# Mutating an antibody Fv against ribosomal protein uS8

The target was small ribosomal subunit protein uS8 from the Microgenomates group.

Target sequence: MITDPIADMLSQIKNAFLVKRATLTIPHSKLKEKIIEVLIEEGYLQNLKLKEEGKKKFLEIYLKYLEDGTPAVTDIKRVSKSSLRRYTSKKMFEIDSSLGISILTTSKGVLSDSKAKKLGVGGEIICRVY

Starting Fv, with each chain numbered sequentially: VH: EVQLQQSGPELVKPGASVKISCKASGYTFTNFFMHWVKQSHGKSLEWVGYTYSYFGDTGYNQKFKSKATLTLDNSSRTAYMELRSLTSEDSAVYYCVRPYQERRSKIFYYWGQGTTLTVSS VL: DIKMTQSPSSMYASLGERVTITCKASQGLVFPPSWFQQKPGKSPKTLIYRGSKLQDGVPSRFSGSGSGQDYSLTISSLEYEDMGIYYCLQTYGFVWTFGAGTKLELK

In silico complex, binder last:
């Protein structure tokens, strides 16, 4: 039983990096797809393919490794506490981005913290990526 | 500094095969993507395919799947493209291209200098 | 696979003129395209990545814009050194698709 599909996806990504996999295939959702797109845009993942088999849809996620072979992702942390999730547009400037990024749901879609700041929106943090 | 050095120009007869090399230097890592691009008539760019050193993965543009074979020698950091059953339509400049993206930012494209292939009788 | 329709195929322009080159994708792009410039006898050089980001060392007169299926490269004031061939590139799913190119010549 999966009670947090996003946490499950993030754990599968972390585990796939630990064993040095090239790809990870998971069931599709729009939210998962948008999170993966941010990770690719920010240079943490390599690419993705959308696959359909009959009525079922999948995300084939291509993992990214730096030139020395180390994973592009050091860690991913699901933000589960509601009091730590919400950021107004003003409070977005309090997010420390020196070591990595935060990914948020916003009125303008799923965005990185830097892009949310640029668009002048706040939102709810989904995860932090290092 | 990353550099891609391709093998020199080739003049060959129809029906022959040719193997073009692309040697990467300026870094010590074996983990890279290498793409190949055909430029026809000094303008038209067509993607041929890629190799990925870390996993040995290779992908082809379907148009070139029967024409080209892409290989990689990790120990020498050299990518190869073999073109077979050459015709005048294969006369072109061929580039190797290494894409690279740093975390959280820019996408770089490193291009070889190009290899001119002339197929004539 | 995604097709990239680039226009015009060639053009003449005067020094100081504003030049715009377009690429239309056959479907909405998840990854906005890169733009390249190729001068005679040289390899292509990146001008713009991710649709609108200026590459290091590229003059600020170059800009990229667009979203979805429709993208453009603009030169705000043409200079002599801007002559050459311009290309857009999309890279989704490891499949690369170039626009057909735009040859820019001085009038």
């Amino acid at each position: 039983m999966i009670t947090d599909p996003i946490a499950d996806m993030l754990s599968q990504i972390k585990n796939a990096f630990l064993v040095k996999r090239a790809t990870l295939t998971i069931p599709h959702s729009k939210l998962k797809e948008k999170i993966i797109e941010v990770l690719i845009e920010e240079g943490y993942l390599q690419n993705l393919k959308l696959k359909e088999e009959g009525k079922k849809k999948f995300l084939e996620i291509y993992l990214k490794y730096l030139e020395d072979g180390t994973p592009a992702v050091t860690d991913i942390k699901r933000v589960s506490k509601s009091s730590l999730r919400r950021y107004t547009s003003k409070k977005m400037f309090e997010i420390d981005s020196s070591l990595g990024i935060s990914i948020l749901t916003t009125s303008k879609g799923v965005l990185s913290d830097s892009k949310a700041k640029k668009l002048g929106v706040g939102g709810e943090i989904i995860c932090r990526v290092y | 500094e990353v550099q891609l050095q391709q093998s020199g120009p080739e003049l060959v007869k129809p029906g022959a095969s040719v193997k073009i090399s692309c040697k990467a230097s300026g870094y010590t890592f074996t983990n890279f993507f290498m793409h190949w691009v055909k430029q026809s008539h000094g303008k038209s760019l067509e993607w041929v395919g890629y190799t990925y050193s870390y996993f040995g993965d290779t992908g082809y543009n379907q148009k070139f799947k029967s024409k080209a074979t892409l290989t990689l020698d990790n120990s020498s950091r050299t990518a190869y493209m073999e073109l077979r059953s050459l015709t005048s339509e294969d006369s072109a400049v061929y580039y190797c291209v290494r894409p690279y993206q740093e975390r959280r930012s820019k996408i770089f494209y490193y291009w070889g200098q190009g290899t001119t292939l002339t197929v004539s009788s | 696979d995604i097709k990239m329709t680039q226009s015009p195929s060639s053009m003449y322009a005067s020094l100081g003129e504003r030049v715009t080159i377009t690429c239309k994708a056959s479907q909405g792009l998840v990854f906005p395209p890169s733009w390249f410039q190729q001068k005679p006898g040289k390899s292509p050089k990146t001008l713009i990545y991710r649709g609108s980001k200026l590459q290091d060392g590229v003059p600020s007169r170059f800009s990229g814009s667009g979203s979805g299926q429709d993208y453009s490269l603009t030169i705000s004031s043409l200079e002599y050194e801007d002559m050459g061939i311009y290309y857009c590139l999309q890279t989704y799913g490891f499949v690369w698709t170039f626009g057909a190119g735009t040859k820019l010549e001085l009038k």

Nothing was measured in the lab, so every structure and outcome here is a computed prediction.

## Aromatic contacts in CDR-H1, CDR-H2 and CDR-L3

When introduced into the starting Fv, VH F29H and VH Y54F were predicted to impair binding. VH F29 had rested against target E67, and VH Y54 against target Y65. Histidine made the first ring smaller and more polar, while phenylalanine removed a hydroxyl from the second. The variant could not be placed reliably on the target, so neither mutation could be singled out.

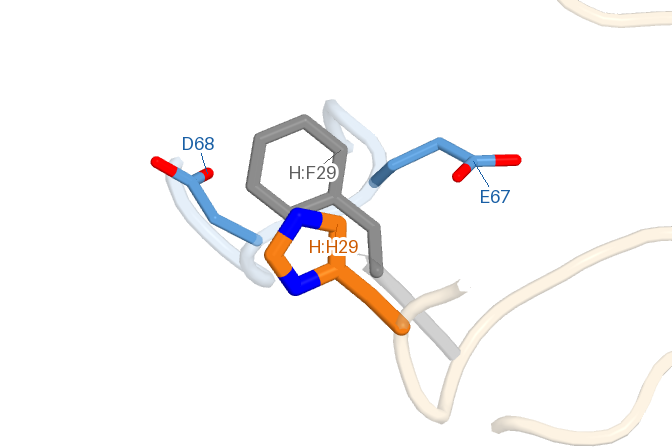
VH F29H is shown near target E67 and D68, with the old side chain gray, the new one orange and target residues blue. These views use one predicted model apiece and draw its polar contacts as dashes; some don't hold up in repeat predictions, and the text doesn't count them.

For VH F55W with VL G93V, the computed verdict on binding was unfavorable. VH F55 had lain across target K20, R21, A22 and Y65, and the backbone of VL G93 had hydrogen-bonded to target N47. Both replacements added bulk, and valine also restricts backbone shapes that glycine allows. Crowding or loop strain was plausible, but there was no dependable pose to confirm either.

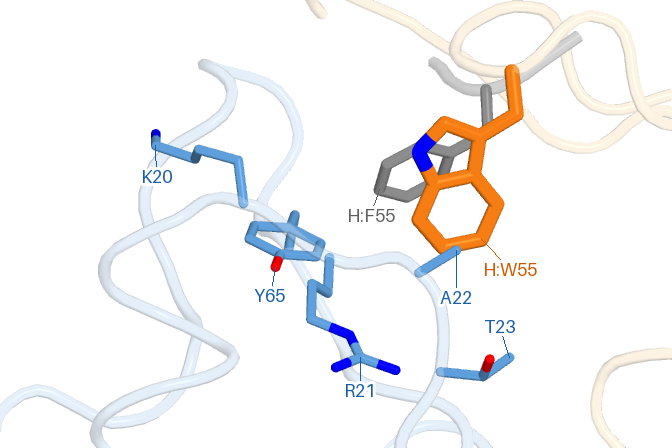
VH F55W is shown with target K20, R21, A22, T23 and Y65, the variant laid onto the earlier design's pose.

VH Y52E with VL Y92N left the predicted hold on the target far looser than that of the running best, still the starting Fv. VH Y52 had only grazed target Y65, whereas VL Y92 had sat against target L48. Trading two rings for smaller polar groups may have removed useful packing, although the variant's position was too uncertain to tell.

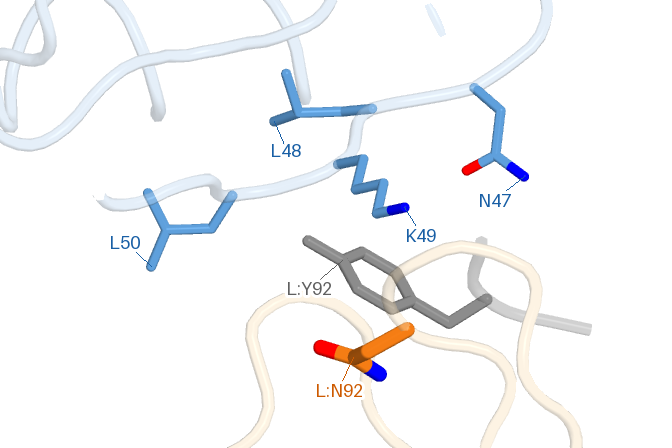
VL Y92N is shown beside target N47, L48, K49 and L50.

## CDR-H2 and the CDR-L2 contact

Relative to the running best, VH Y54N with VL R50I did not appreciably alter the modelled association. VH N54 gave up the tyrosine's contact with target Y65 and just brushed target A22. VL I50 still touched target E41 but could not supply arginine's hydrogen bond to its backbone. VH N31 also lost a hydrogen bond to target L66, while new ones joined VH Y50 to target K49 and VH D57 to target Y62. Gains and losses may have cancelled, and the pair was not kept.

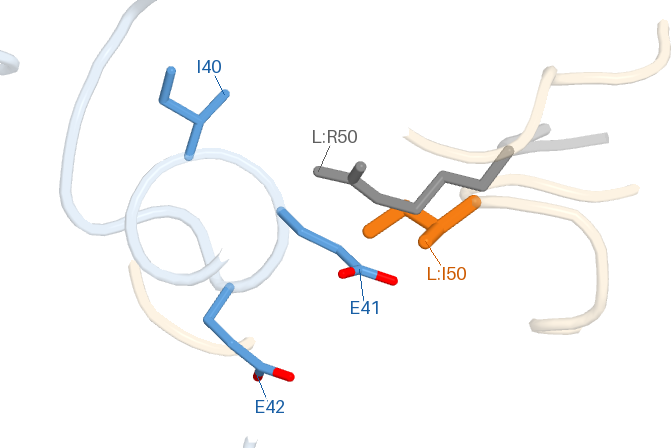
VL R50I is shown beside target I40, E41 and E42.

With VH Y54H alone, the Fv was predicted to be an essentially unchanged partner for the target. The histidine leaned on target A22 instead of Y65, and the same hydrogen bonds came and went as in the previous step. Even the bond from VL R50 disappeared, although that arginine remained. Tyrosine thus seemed dispensable at VH 54, but the running best stayed as it was.

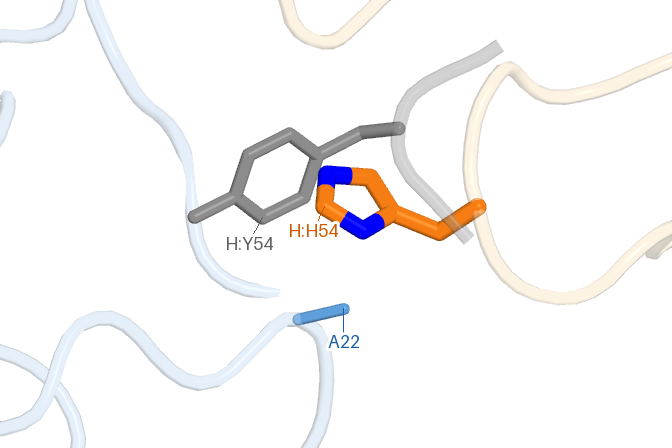
VH Y54H is shown near target A22, with the old binder laid onto the new pose.

Introduced together, VH D57E and VH Y109F improved predicted binding. Neither position touched the target steadily before or after, and VH R103 lost its packing against target A72, so the contacts did not explain the gain. The longer acid or the missing hydroxyl may have acted indirectly through loop shape. Both mutations were carried forward.

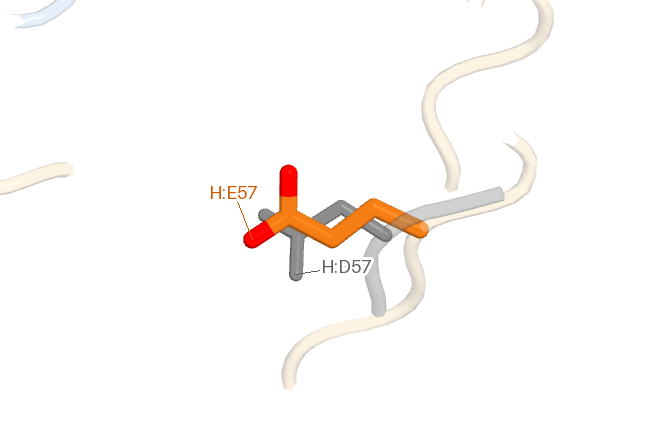
VH D57E is shown with no target residue close enough to be drawn.

## The target strand at Q46 and N47

For VH F33Y with VL G93F, the predicted effect on binding was strongly unfavorable. VH F33 had contacted target Q46, next to the hydrogen bond between the VL G93 backbone and target N47. No reliable pose emerged. Both steps that enlarged VL G93 had fared poorly, which suggested little room there, though each included another mutation.

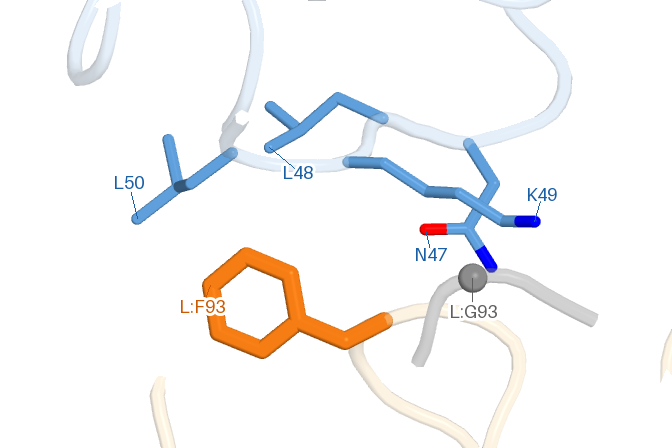
VL G93F is shown beside target N47, L48, K49 and L50.

## CDR-H3 and the surface around target Y44

Compared with the running best, VH R103P strengthened the modelled association. The arginine had touched target Y44 and hydrogen-bonded to the backbone of target A72. Proline instead nestled against target G43, Y44 and A72, while VH Q101 lost a hydrogen bond to the backbone of target E41. A compact ring that also stiffens the loop apparently outweighed those bonds. This lone mutation joined the running best.

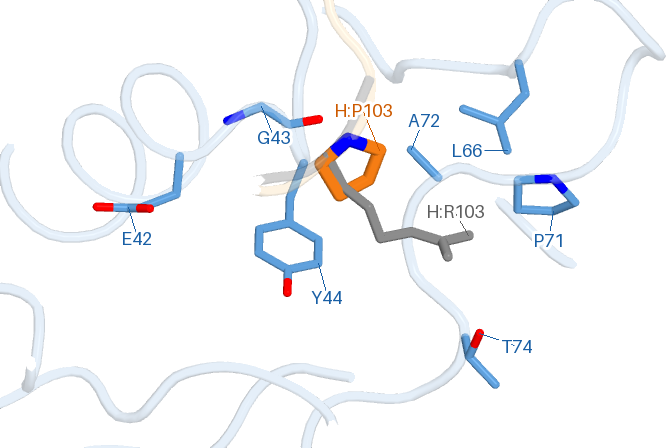
VH R103P is shown among target E42, G43, Y44, L66, P71, A72 and T74.

With VH P103A and VL Y92R built in, the Fv was expected to be a far looser partner. The alanine lost proline's contacts and only skimmed target L66. VL R92 left target L48 and formed salt bridges with target E33 and E37. Despite some new contacts, CDR-H3 lost the backbone hydrogen bonds from VH Q101 to target K64 and VH R104 to target E42. The added charge pairs seemingly could not offset an unsettled loop, though either mutation might have disturbed it.

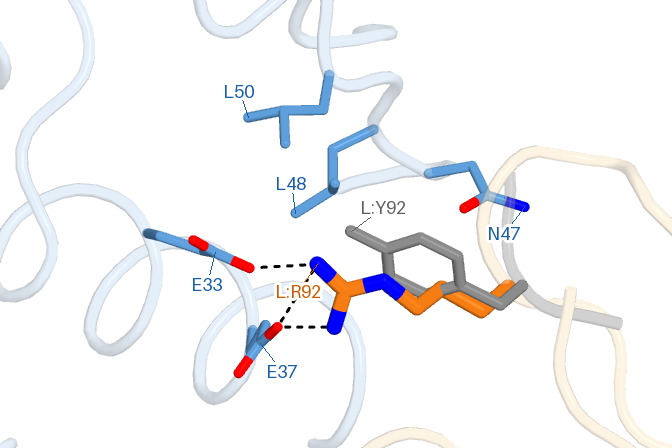
VL Y92R is shown with target E33, E37, N47, L48 and L50.

When placed in the running best, VH F29V and VH R104W impaired computed binding. The valine scarcely reached target E67, where phenylalanine had packed. VH W104 kept the backbone bond with target E42 and the contacts with target Y44 and G100. However, it exchanged target I101 for L99 and lost arginine's hydrogen bond to the backbone of target S97. Either the shorter side chain or the loss of a flexible hydrogen-bond donor could have been responsible.

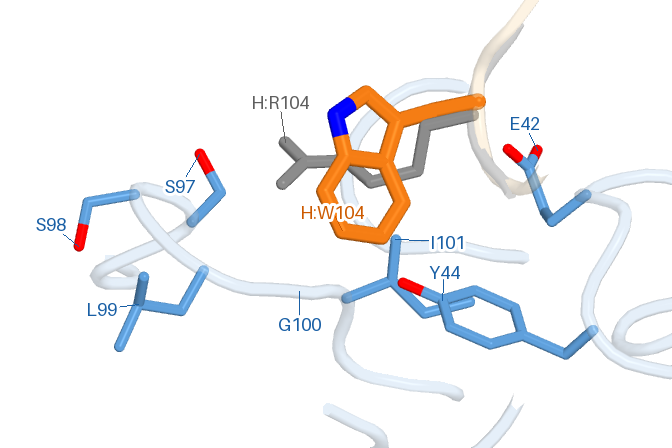
VH R104W is shown with target E42, Y44 and S97 through I101.

The predicted verdict on VH P103F with VL F94V was unfavorable for binding. VH F103 touched target Y44, L66 and A72 but no longer G43. VL F94 had covered target Q46, N47, K49 and Y62, of which valine retained only N47. The salt bridge from VH R98 to target E67 disappeared, as did the backbone bond between VH R104 and target E42. Both a displaced CDR-H3 and thinner strand coverage may have contributed.

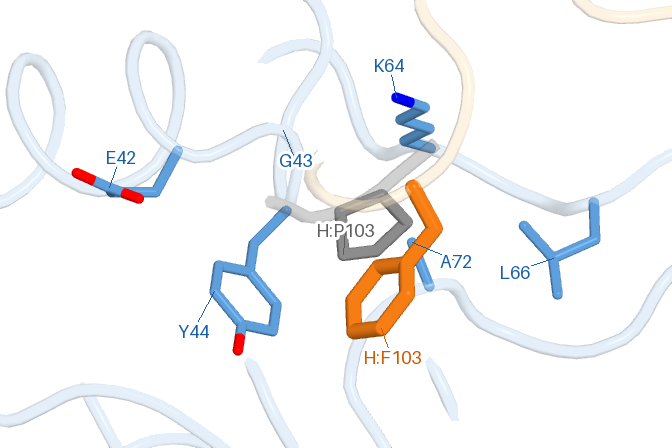
VH P103F is shown among target E42, G43, Y44, K64, L66 and A72.

## The VH loops around target Y65 and E67

VH Y54G with VH F55S made the predicted hold on the target far tighter than that of the running best. Both rings had touched target Y65, and VH F55 had also reached target R21 and A22. Afterwards, glycine only grazed target A22 and serine had no lasting contact.

The new contacts appeared in CDR-H1. As VH F29 let go of target E67, VH T28 hydrogen-bonded to that residue's backbone, including through its own backbone, and settled against target G69. Trimming CDR-H2 may have allowed the neighboring loop to seat more closely. The mutations' shares could not be separated, and both were carried forward.

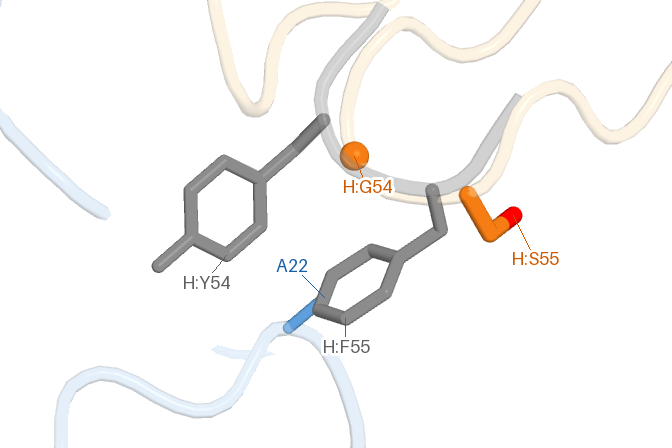
VH F55S and VH Y54G are shown near target A22, with the old binder laid onto the new pose.

Adding VH N31S and VH P103R gave the target a much looser predicted partner. VH N31 had rested on target Y65, where serine made only glancing contact. The restored arginine hydrogen-bonded to the backbones of target P71 and A72 but did not pack against target G43. Packing was also lost between VH T28 and target G69, and from VH F32 and VH R98 to target E67. This agreed with proline's earlier advantage, although the serine may have shared the cost.

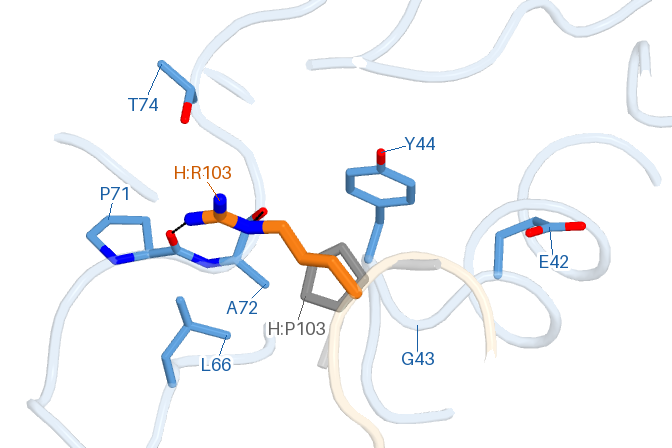
VH P103R is shown among target E42, G43, Y44, L66, P71, A72 and T74.

When introduced together, VH N31W and VH R104F greatly impaired predicted binding. Tryptophan extended the contact with target Y65 to target K20, R21 and A22, the patch VH F55 had once occupied. VH F104 lay against target L99, G100 and I101, but lost target Y44 and the hydrogen bonds to target E42 and S97. Renewed bulk near target A22, the missing polar anchors, or both could have explained the drop.

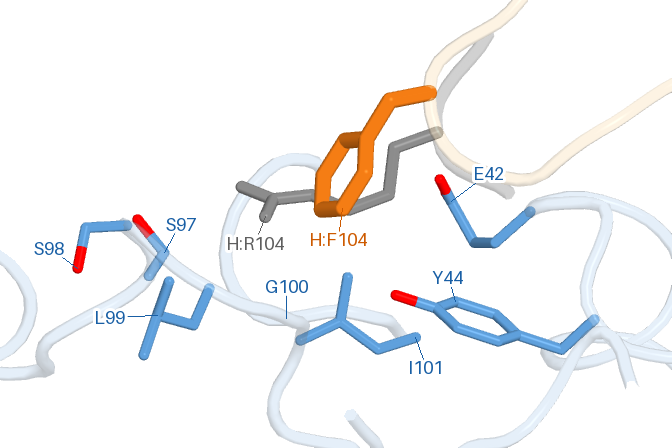
VH R104F is shown with target E42, Y44 and S97 through I101.

## The whole interface

The best design overall carried VH Y54G, F55S, D57E, R103P and Y109F, with VL unchanged. It was predicted to bind far better than the starting Fv, and its interface was modelled with confidence.

Final Fv: VH: EVQLQQSGPELVKPGASVKISCKASGYTFTNFFMHWVKQSHGKSLEWVGYTYSGSGETGYNQKFKSKATLTLDNSSRTAYMELRSLTSEDSAVYYCVRPYQEPRSKIFFYWGQGTTLTVSS VL: DIKMTQSPSSMYASLGERVTITCKASQGLVFPPSWFQQKPGKSPKTLIYRGSKLQDGVPSRFSGSGSGQDYSLTISSLEYEDMGIYYCLQTYGFVWTFGAGTKLELK

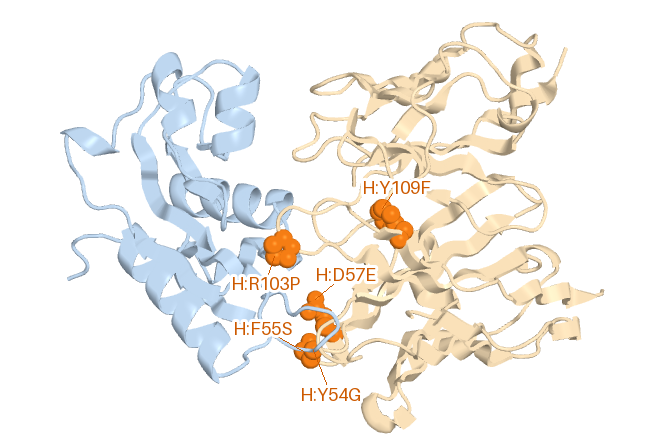
The final complex is shown with the target pale blue, the binder pale orange and side chains that differ from the start as orange spheres.

In CDR-H3, the predictions favored proline at VH 103 against target G43, Y44 and A72. Beside it they favored arginine at VH 104, which combined packing with hydrogen bonds to the backbones of target E42 and S97. Target E67 was held through its backbone by VH T28 and VH Y100, and through a salt bridge by VH R98. Small residues at VH 54 and 55 were favored as a pair. VH E57, initially without steady contact, ended up forming a salt bridge with target K49 and a hydrogen bond with target Y62.

On VL, the favored design kept tyrosine at 92, by then bonded to target E37. It also kept glycine at VL 93 beside target N47, and phenylalanine at VL 94 over target N47, K49 and Y62.

The predictions argued against replacing VH P103. Less certainly, because the mutations came in pairs, they also disfavored aromatics at VH 104, bulk at VL 93 and removal of the CDR-L3 rings. Extra contacts from one side chain were a poor guide when they came at the expense of contacts in neighboring loops.